Student: The target is a PAAR domain-containing protein from Vibrio, with this sequence: MSRSVITKGCKTTTGGMVLSGVSNLPLFHSPITQIGTQATCPACKKGIGTIEPLEPVPFTVDHVQAALEGDIVACGCPKGSNTVIANSQSMTVSKQSNGHITVFEPTR

The starting minibinder is: GKIPVTLIVEFPNAREMRRERARLVAYVSRRADGPPRITEVERDGTATLILEFTIKGFANVLSAKAPAPNN

Co-folded model of the target and the binder:
Amino acid sequence: MSRSVITKGCKTTTGGMVLSGVSNLPLFHSPITQIGTQATCPACKKGIGTIEPLEPVPFTVDHVQAALEGDIVACGCPKGSNTVIANSQSMTVSKQSNGHITVFEPTR
Amino acid sequence: GKIPVTLIVEFPNAREMRRERARLVAYVSRRADGPPRITEVERDGTATLILEFTIKGFANVLSAKAPAPNN
């Protein structure tokens, strides 16, 4: 049950793009996106929305939950129809029912 | 409470893994509840560093804050 971590430039299901991420992380060089970051949406008049969590996950970047593949862009489209898509070879996070967290950083 | 974490980092080779090992262990050690358990796996020229540790609560696993100088 792993989910890929979202970074700046990731696409969304409606053809949008994630606009930012946290730079200069000491362990990981990808600009990891937080919940609340904006993504564009070409499929609605609003044209933009904030990333909301699909579910709470105890994996944070600068004390804010990281955005994971499948998280929702709250733009002008029907709720839940615009979601974020991770790049290939992204960092992954999995949570076991006992609360154990596994973070996997693939070869850069 | 304490959250058990397994951090798995792949490297293109053992040289790169060993170059980064001390920095990653130090980074984890500053944030973890005690020293991490360290496992190194090498195969077919690639290498994997596995760090097992615990953190307190829903703490920030990653930070943009500049780390302390390396030892």

All the structures and binding effects discussed here are computed predictions rather than measurements.

What happens when binder alanine 26 and glutamate 52 both change to aspartate?

Tutor: Neither Ala26, in the first helix, nor Glu52, in the third strand, has a lasting contact with the target. The pair is predicted to stabilize the complex, and this mutant becomes the baseline. The aspartates make no steady contacts either. Elsewhere, binder Ile8 gains packing against target Thr102, while binder Glu10 loses a hydrogen bond to target Thr107 and binder Phe58 leaves target Thr60. These shifts do not explain the gain.

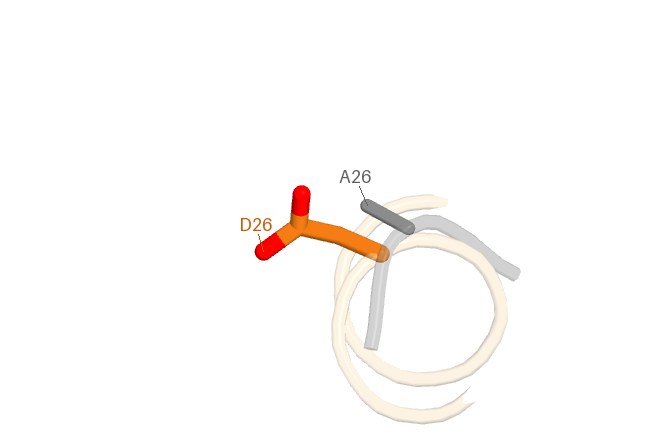
Alanine 26 to aspartate, with the old side chain gray and the new one orange; target residues, blue in other close-ups, are too distant to appear. The close-ups each come from a single predicted structure, whose polar contacts are dashed; the discussion ignores those that don't recur across predictions.

Student: What about proline 4 to arginine with leucine 62 to isoleucine?

Tutor: Pro4, in the first strand, rests on target His100 and pairs its backbone with target Ile101. Leu62, in the second helix, sits against target Phe28, Phe59, Val61 and Met91, with a backbone hydrogen bond to target Asp62. This mutant is predicted to destabilize the complex, so the baseline stands. Arg4 keeps the proline's contacts, while Ile62 adds a backbone bond to target Thr60 but loses target Val61. Isoleucine's shape may suit this hydrophobic patch less well, though neither mutation is tested alone.

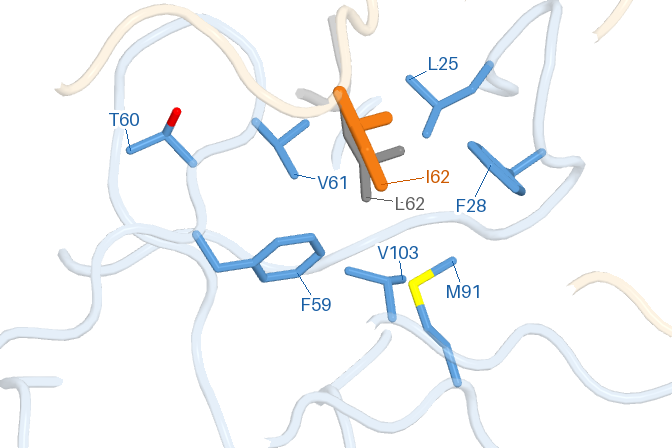
Leucine 62 to isoleucine, near target Phe28, Phe59, Val61 and Met91.

Student: And threonine 6 to valine with leucine 62 to glutamate?

Tutor: Thr6 hydrogen-bonds to target His100 and pairs its backbone with target Ile101 and Val103, while Leu62 occupies that hydrophobic patch. Strong destabilization is predicted, and no reliable bound arrangement emerges. Placing a carboxylate among nonpolar side chains is probably costly, and valine also lacks threonine's hydrogen-bonding hydroxyl.

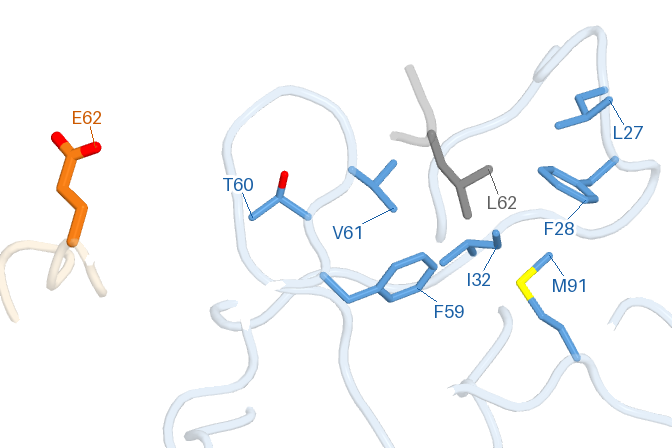
Leucine 62 to glutamate, overlaid on the baseline pose near target Phe28, Phe59 and Met91.

Student: How does isoleucine 3 to leucine with leucine 7 to lysine fare?

Tutor: Both are in the first strand, where Ile3 grazes target Pro58, Gly99 and Ile101, and Leu7 lies against target Phe28 and Val103. The mutations are predicted to destabilize the complex greatly. Leu3 meets target Ile101 and Lys7 forms a salt bridge with target Glu105, but binder Asn60, Leu62 and Ala64 lose their hydrogen bonds to target Asp62. The salt bridge apparently cannot repay those losses and the missing hydrophobic packing.

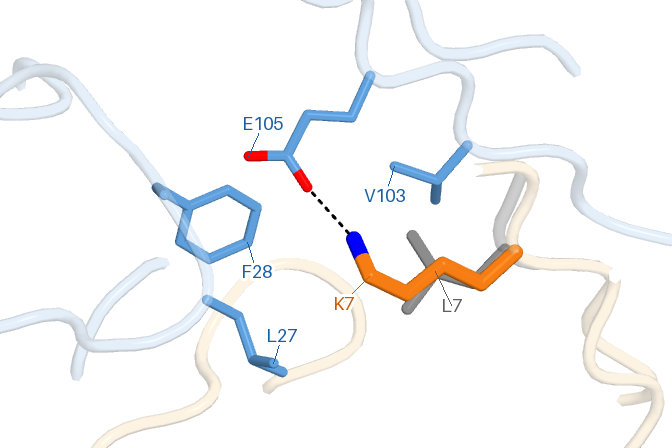
Leucine 7 to lysine, with target Leu27, Phe28, Val103 and Glu105.

Student: What of glutamate 10 to phenylalanine with leucine 24 to phenylalanine?

Tutor: Glu10, in the first strand, lies along target Phe104, Pro106 and Thr107 and pairs its backbone with target Glu105. Leu24, in the first helix, touches target Leu27. The prediction is a much less stable complex, with no trustworthy pose from which to read contacts. Either rigid ring might be hard to accommodate.

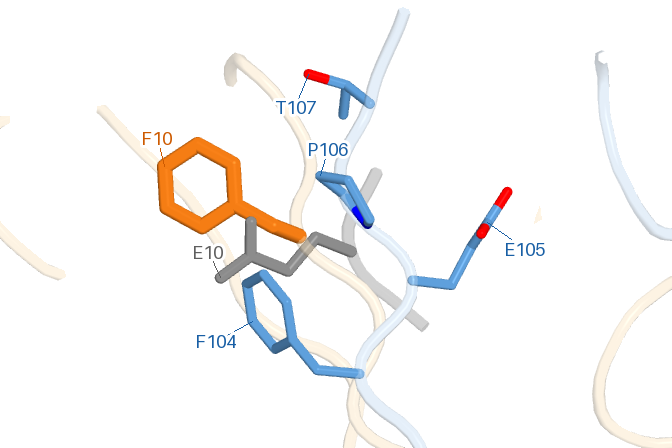
Glutamate 10 to phenylalanine, with target Phe104, Glu105, Pro106 and Thr107.

Student: What does isoleucine 55 to proline do?

Tutor: Ile55 sits in the third strand, without steady target contact. The mutation is predicted to destabilize the complex severely. Pro55 makes no steady contact either, but others shift: binder Ile3 gains target Gly99 and His100, for example, while binder Glu10 loses target Pro106. Proline lacks a backbone amide hydrogen and fits poorly within strands, so it may distort the sheet that supports the interface.

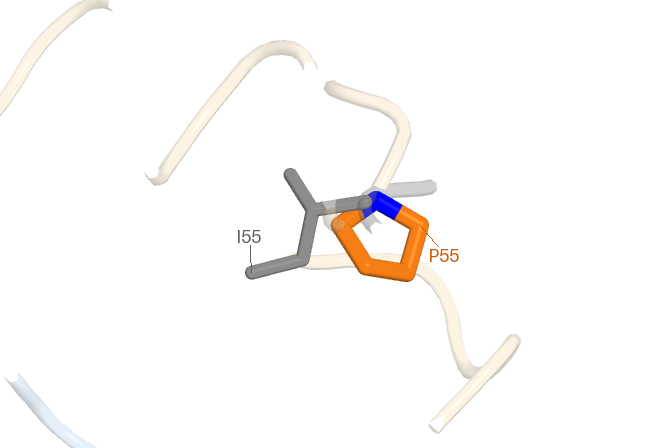
Isoleucine 55 to proline, with no target residue near enough to show.

Student: And valine 9 to asparagine with leucine 24 to arginine?

Tutor: Val9, in the first strand, leans on target Glu105, and Leu24 on target Leu27. Together the mutations are predicted to stabilize the complex, and both enter the baseline. Asn9 hydrogen-bonds to target Glu105, and both new side chains bond to the backbone of target Leu27. Arg24 also preserves the packing on that leucine, now joined by binder Val28. The likely benefit is satisfying polar groups while keeping nonpolar contact, though the credit cannot be divided.

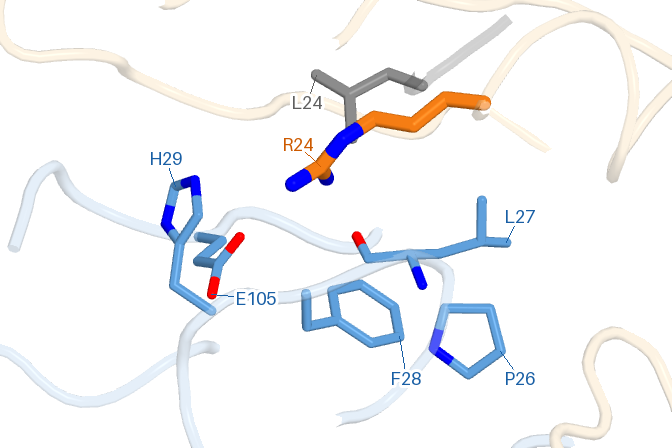
Leucine 24 to arginine, near target Pro26, Leu27, Phe28 and Glu105.

Student: How about isoleucine 3 to proline?

Tutor: Ile3 now only brushes target Gly99 and Ile101. Predicted stability is essentially unchanged, so the baseline keeps isoleucine. Pro3 rests against target Gly99. A position so near the chain's end probably tolerates proline because little depends on it.

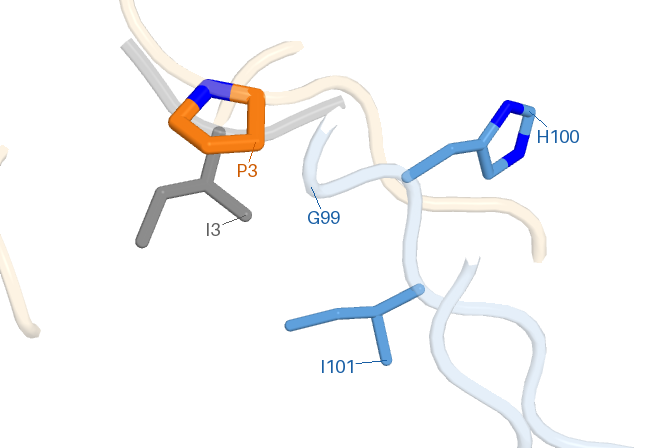
Isoleucine 3 to proline, with target Gly99, His100 and Ile101.

Student: What happens with serine 63 to phenylalanine?

Tutor: Ser63, in the second helix, lightly touches target Val61, Asp62 and His63. The mutation is predicted to leave the complex about as stable as before, and is not kept. Phe63 packs against target Phe28, Val61 and Val103 and makes a backbone bond to target Asp62, but binder Leu62 loses target Phe59. The ring may partly compete with its neighbor for the same patch.

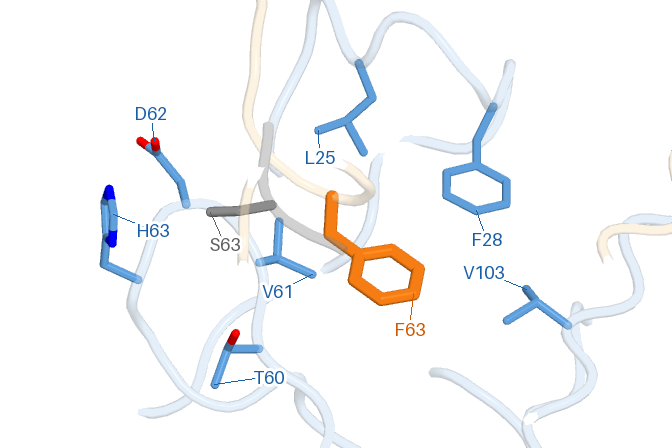
Serine 63 to phenylalanine, near target Phe28, Val61, Asp62 and Val103.

Student: And tyrosine 27 to phenylalanine with valine 61 to leucine?

Tutor: Binder Tyr27, in the first helix, covers target Pro26 and Leu27, while binder Val61, in the second, has no steady contact in this baseline. No appreciable change in stability is predicted, and neither mutation is adopted. Phe27 keeps the same partners, suggesting that the ring matters more than the hydroxyl. Leu61 reaches target Leu27 without evident benefit.

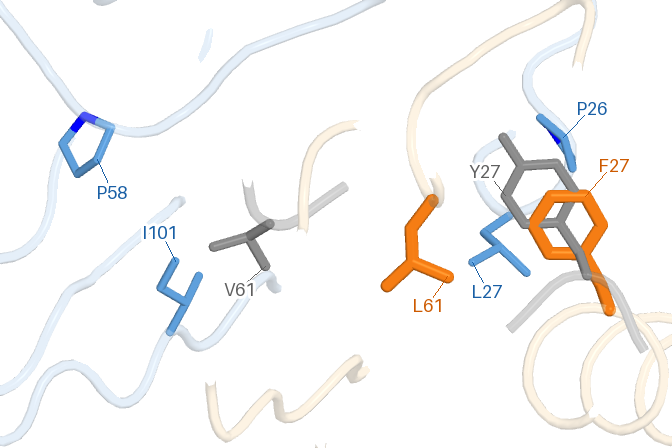
Tyrosine 27 to phenylalanine and valine 61 to leucine, with target Pro26, Leu27, Pro58 and Ile101.

Student: What about valine 28 to alanine with leucine 62 to phenylalanine?

Tutor: Binder Val28, in the first helix, touches target Leu27, and Leu62 now contacts target Phe28 and Phe59. This pair is predicted to destabilize the complex sharply. Ala28 loses its hold, while Phe62 settles against target Leu25, Phe59 and Met91. Binder Arg24 gains a salt bridge to target Glu105, but binder Asn9 loses its hydrogen bonds and binder Leu7 leaves target Leu27. Shrinking one side chain while enlarging another may shift how the binder sits.

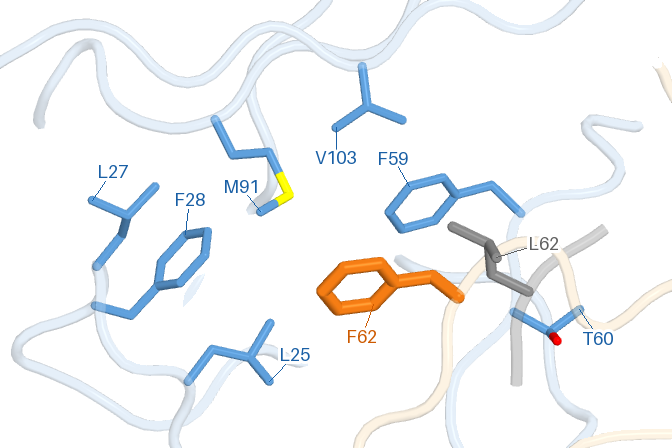
Leucine 62 to phenylalanine, near target Leu25, Phe28, Phe59 and Met91.

Student: How does arginine 23 to glutamate with lysine 65 to isoleucine fare?

Tutor: Arg23, in the first helix, hydrogen-bonds to the backbone of target Pro26. Lys65, in the loop after the second helix, lies against target Asp62. A large destabilization is predicted, and the binder cannot be placed with confidence. Glutamate cannot donate arginine's hydrogen bond, and removing positive charge near a target aspartate could also hurt.

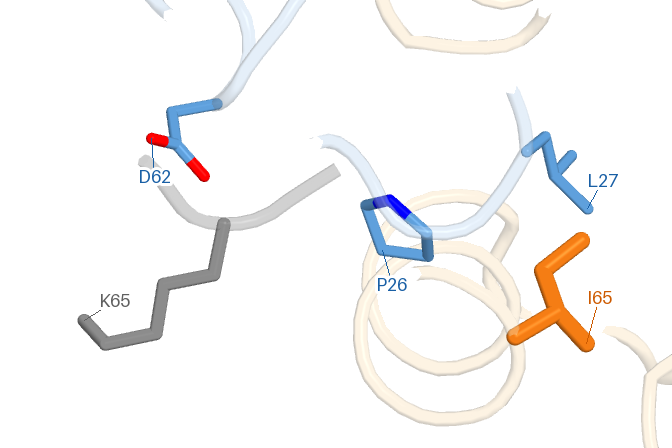
Lysine 65 to isoleucine, overlaid on the baseline pose with target Pro26, Leu27 and Asp62.

Student: What does isoleucine 8 to lysine do?

Tutor: Ile8, in the first strand, touches target Thr102 and Phe104 and pairs its backbone with target Val103 and Glu105. Lysine is predicted to stabilize the complex and joins the baseline. It gives up Thr102 but retains the pairing and the Phe104 contact, probably through its long hydrocarbon stem, leaving the charge in water. Binder Ser63 also gains hydrogen bonds to the backbones of target Thr60 and Val61 and packs against the latter. These may help, though their link to the mutation is unclear.

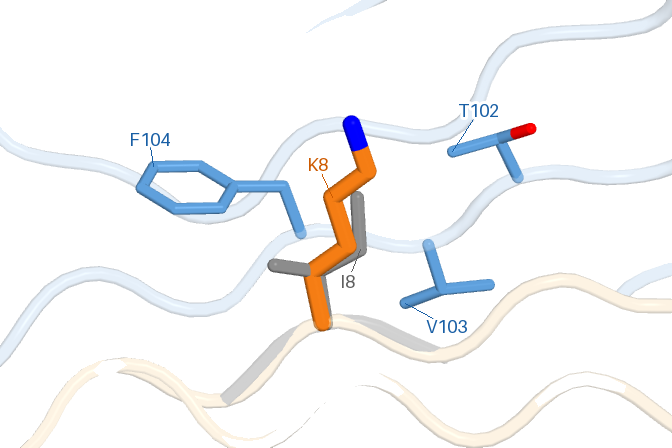
Isoleucine 8 to lysine, with target Thr102, Val103 and Phe104.

Student: And leucine 7 to methionine with proline 12 to histidine?

Tutor: Leu7 nestles among target Leu27, Phe28 and Val103, while Pro12, in a loop, grazes target Thr107. The mutant is predicted to destabilize the complex. His12 hydrogen-bonds to Thr107, but Met7 loses Val103, and binder Ser63 loses its recent contacts. Branched leucine may fill this space better than slender methionine, although histidine could share the blame.

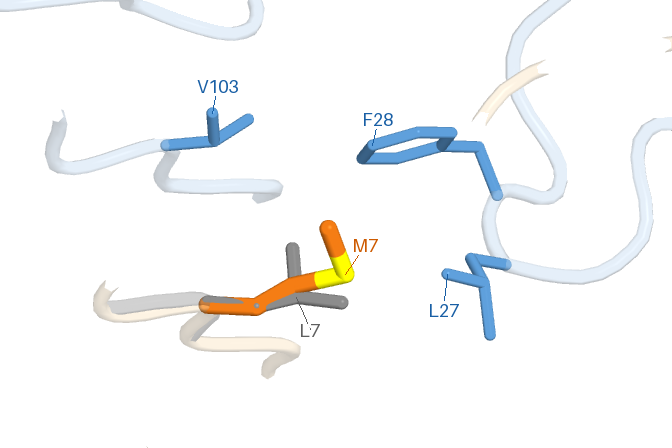
Leucine 7 to methionine, with target Leu27, Phe28 and Val103.

Student: What of lysine 65 to leucine with alanine 66 to isoleucine?

Tutor: In this loop, Lys65 now touches target Val22, and Ala66 skims target Asn24 and Pro26. Destabilization is predicted here too. Leu65 meets target Leu27, and Ile66 reaches target Leu25, Phe28 and Val61, but binder Ser63 again loses its hydrogen bonds and packing. The more hydrophobic loop may rearrange at the expense of more useful contacts.

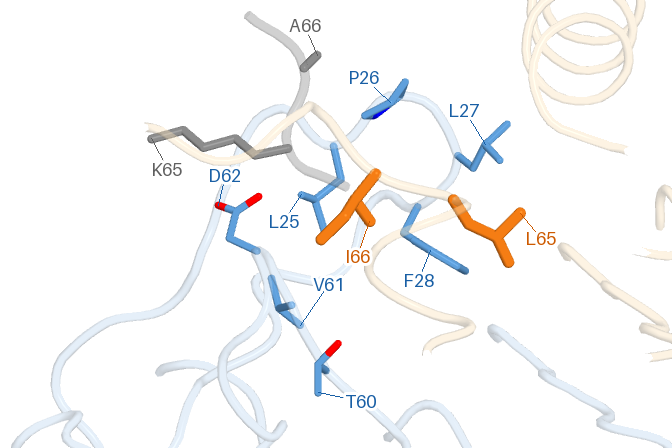
Lysine 65 to leucine and alanine 66 to isoleucine, with the old binder overlaid on the new pose near target Leu25, Leu27, Phe28 and Val61.

Student: How about phenylalanine 11 to methionine?

Tutor: Phe11, in the first strand, has only a glancing contact with target Thr107. The mutation is predicted to destabilize the complex greatly, leaving no dependable pose. So slight a contact does not explain that; perhaps the ring supports the binder's own fold.

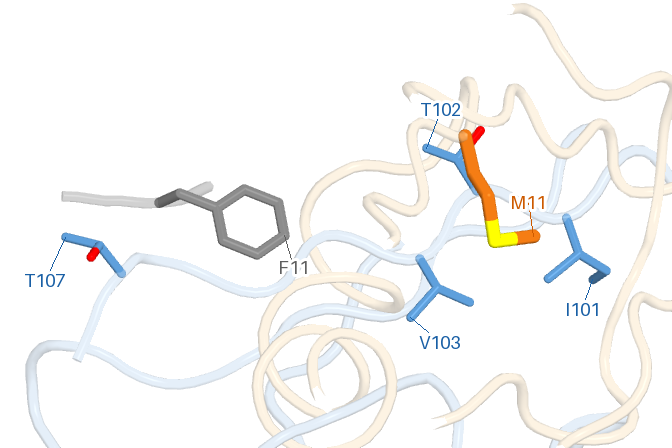
Phenylalanine 11 to methionine, overlaid on the baseline pose with target Ile101, Thr102, Val103 and Thr107.

Student: Which design is best overall?

Tutor: The one carrying Lys8, Asn9, Arg24, Asp26 and Asp52, which is predicted to form a far more stable complex than the starting binder. Its sequence is: GKIPVTLKNEFPNAREMRRERARRVDYVSRRADGPPRITEVERDGTATLILDFTIKGFANVLSAKAPAPNN

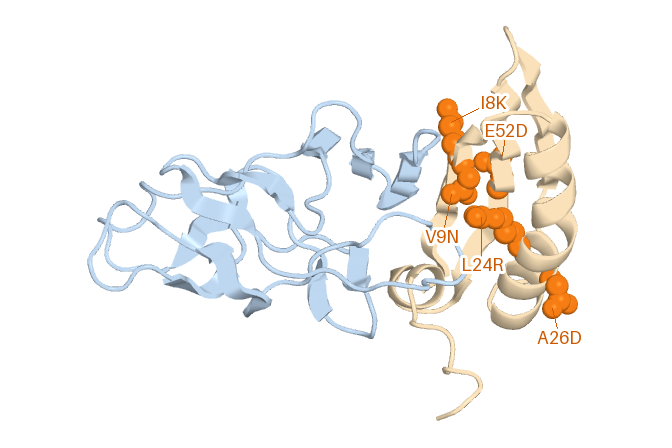
The final complex, with the target pale blue, the binder pale orange and the mutated side chains as orange spheres.

Student: What does this target want from a binder?

Tutor: The predictions favor a strand whose positions 4, 6, 8 and 10 pair their backbones with target Ile101, Val103 and Glu105. Along it, they favor leucine at 7 against target Leu27, Phe28 and Val103, and lysine at 8 across target Phe104. Around target Pro26 and Leu27, the preferred binder combines hydrogen-bond donors, Asn9, Arg23 and Arg24, with an aromatic ring at 27 and valine at 28. Its second helix offers nonpolar Leu62, whose partners vary between models, while Asn60 and Ser63 hydrogen-bond to the target stretch from Thr60 to His63.

The predictions disfavor proline at binder position 55 and methionine at 11. They also disfavor the mutants that replace binder Leu7, Leu62 or Lys65, or reverse the charge at 23, although each of those carries a second mutation. Extra hydrophobic contact alone brings no dependable predicted gain, especially when existing hydrogen bonds are lost.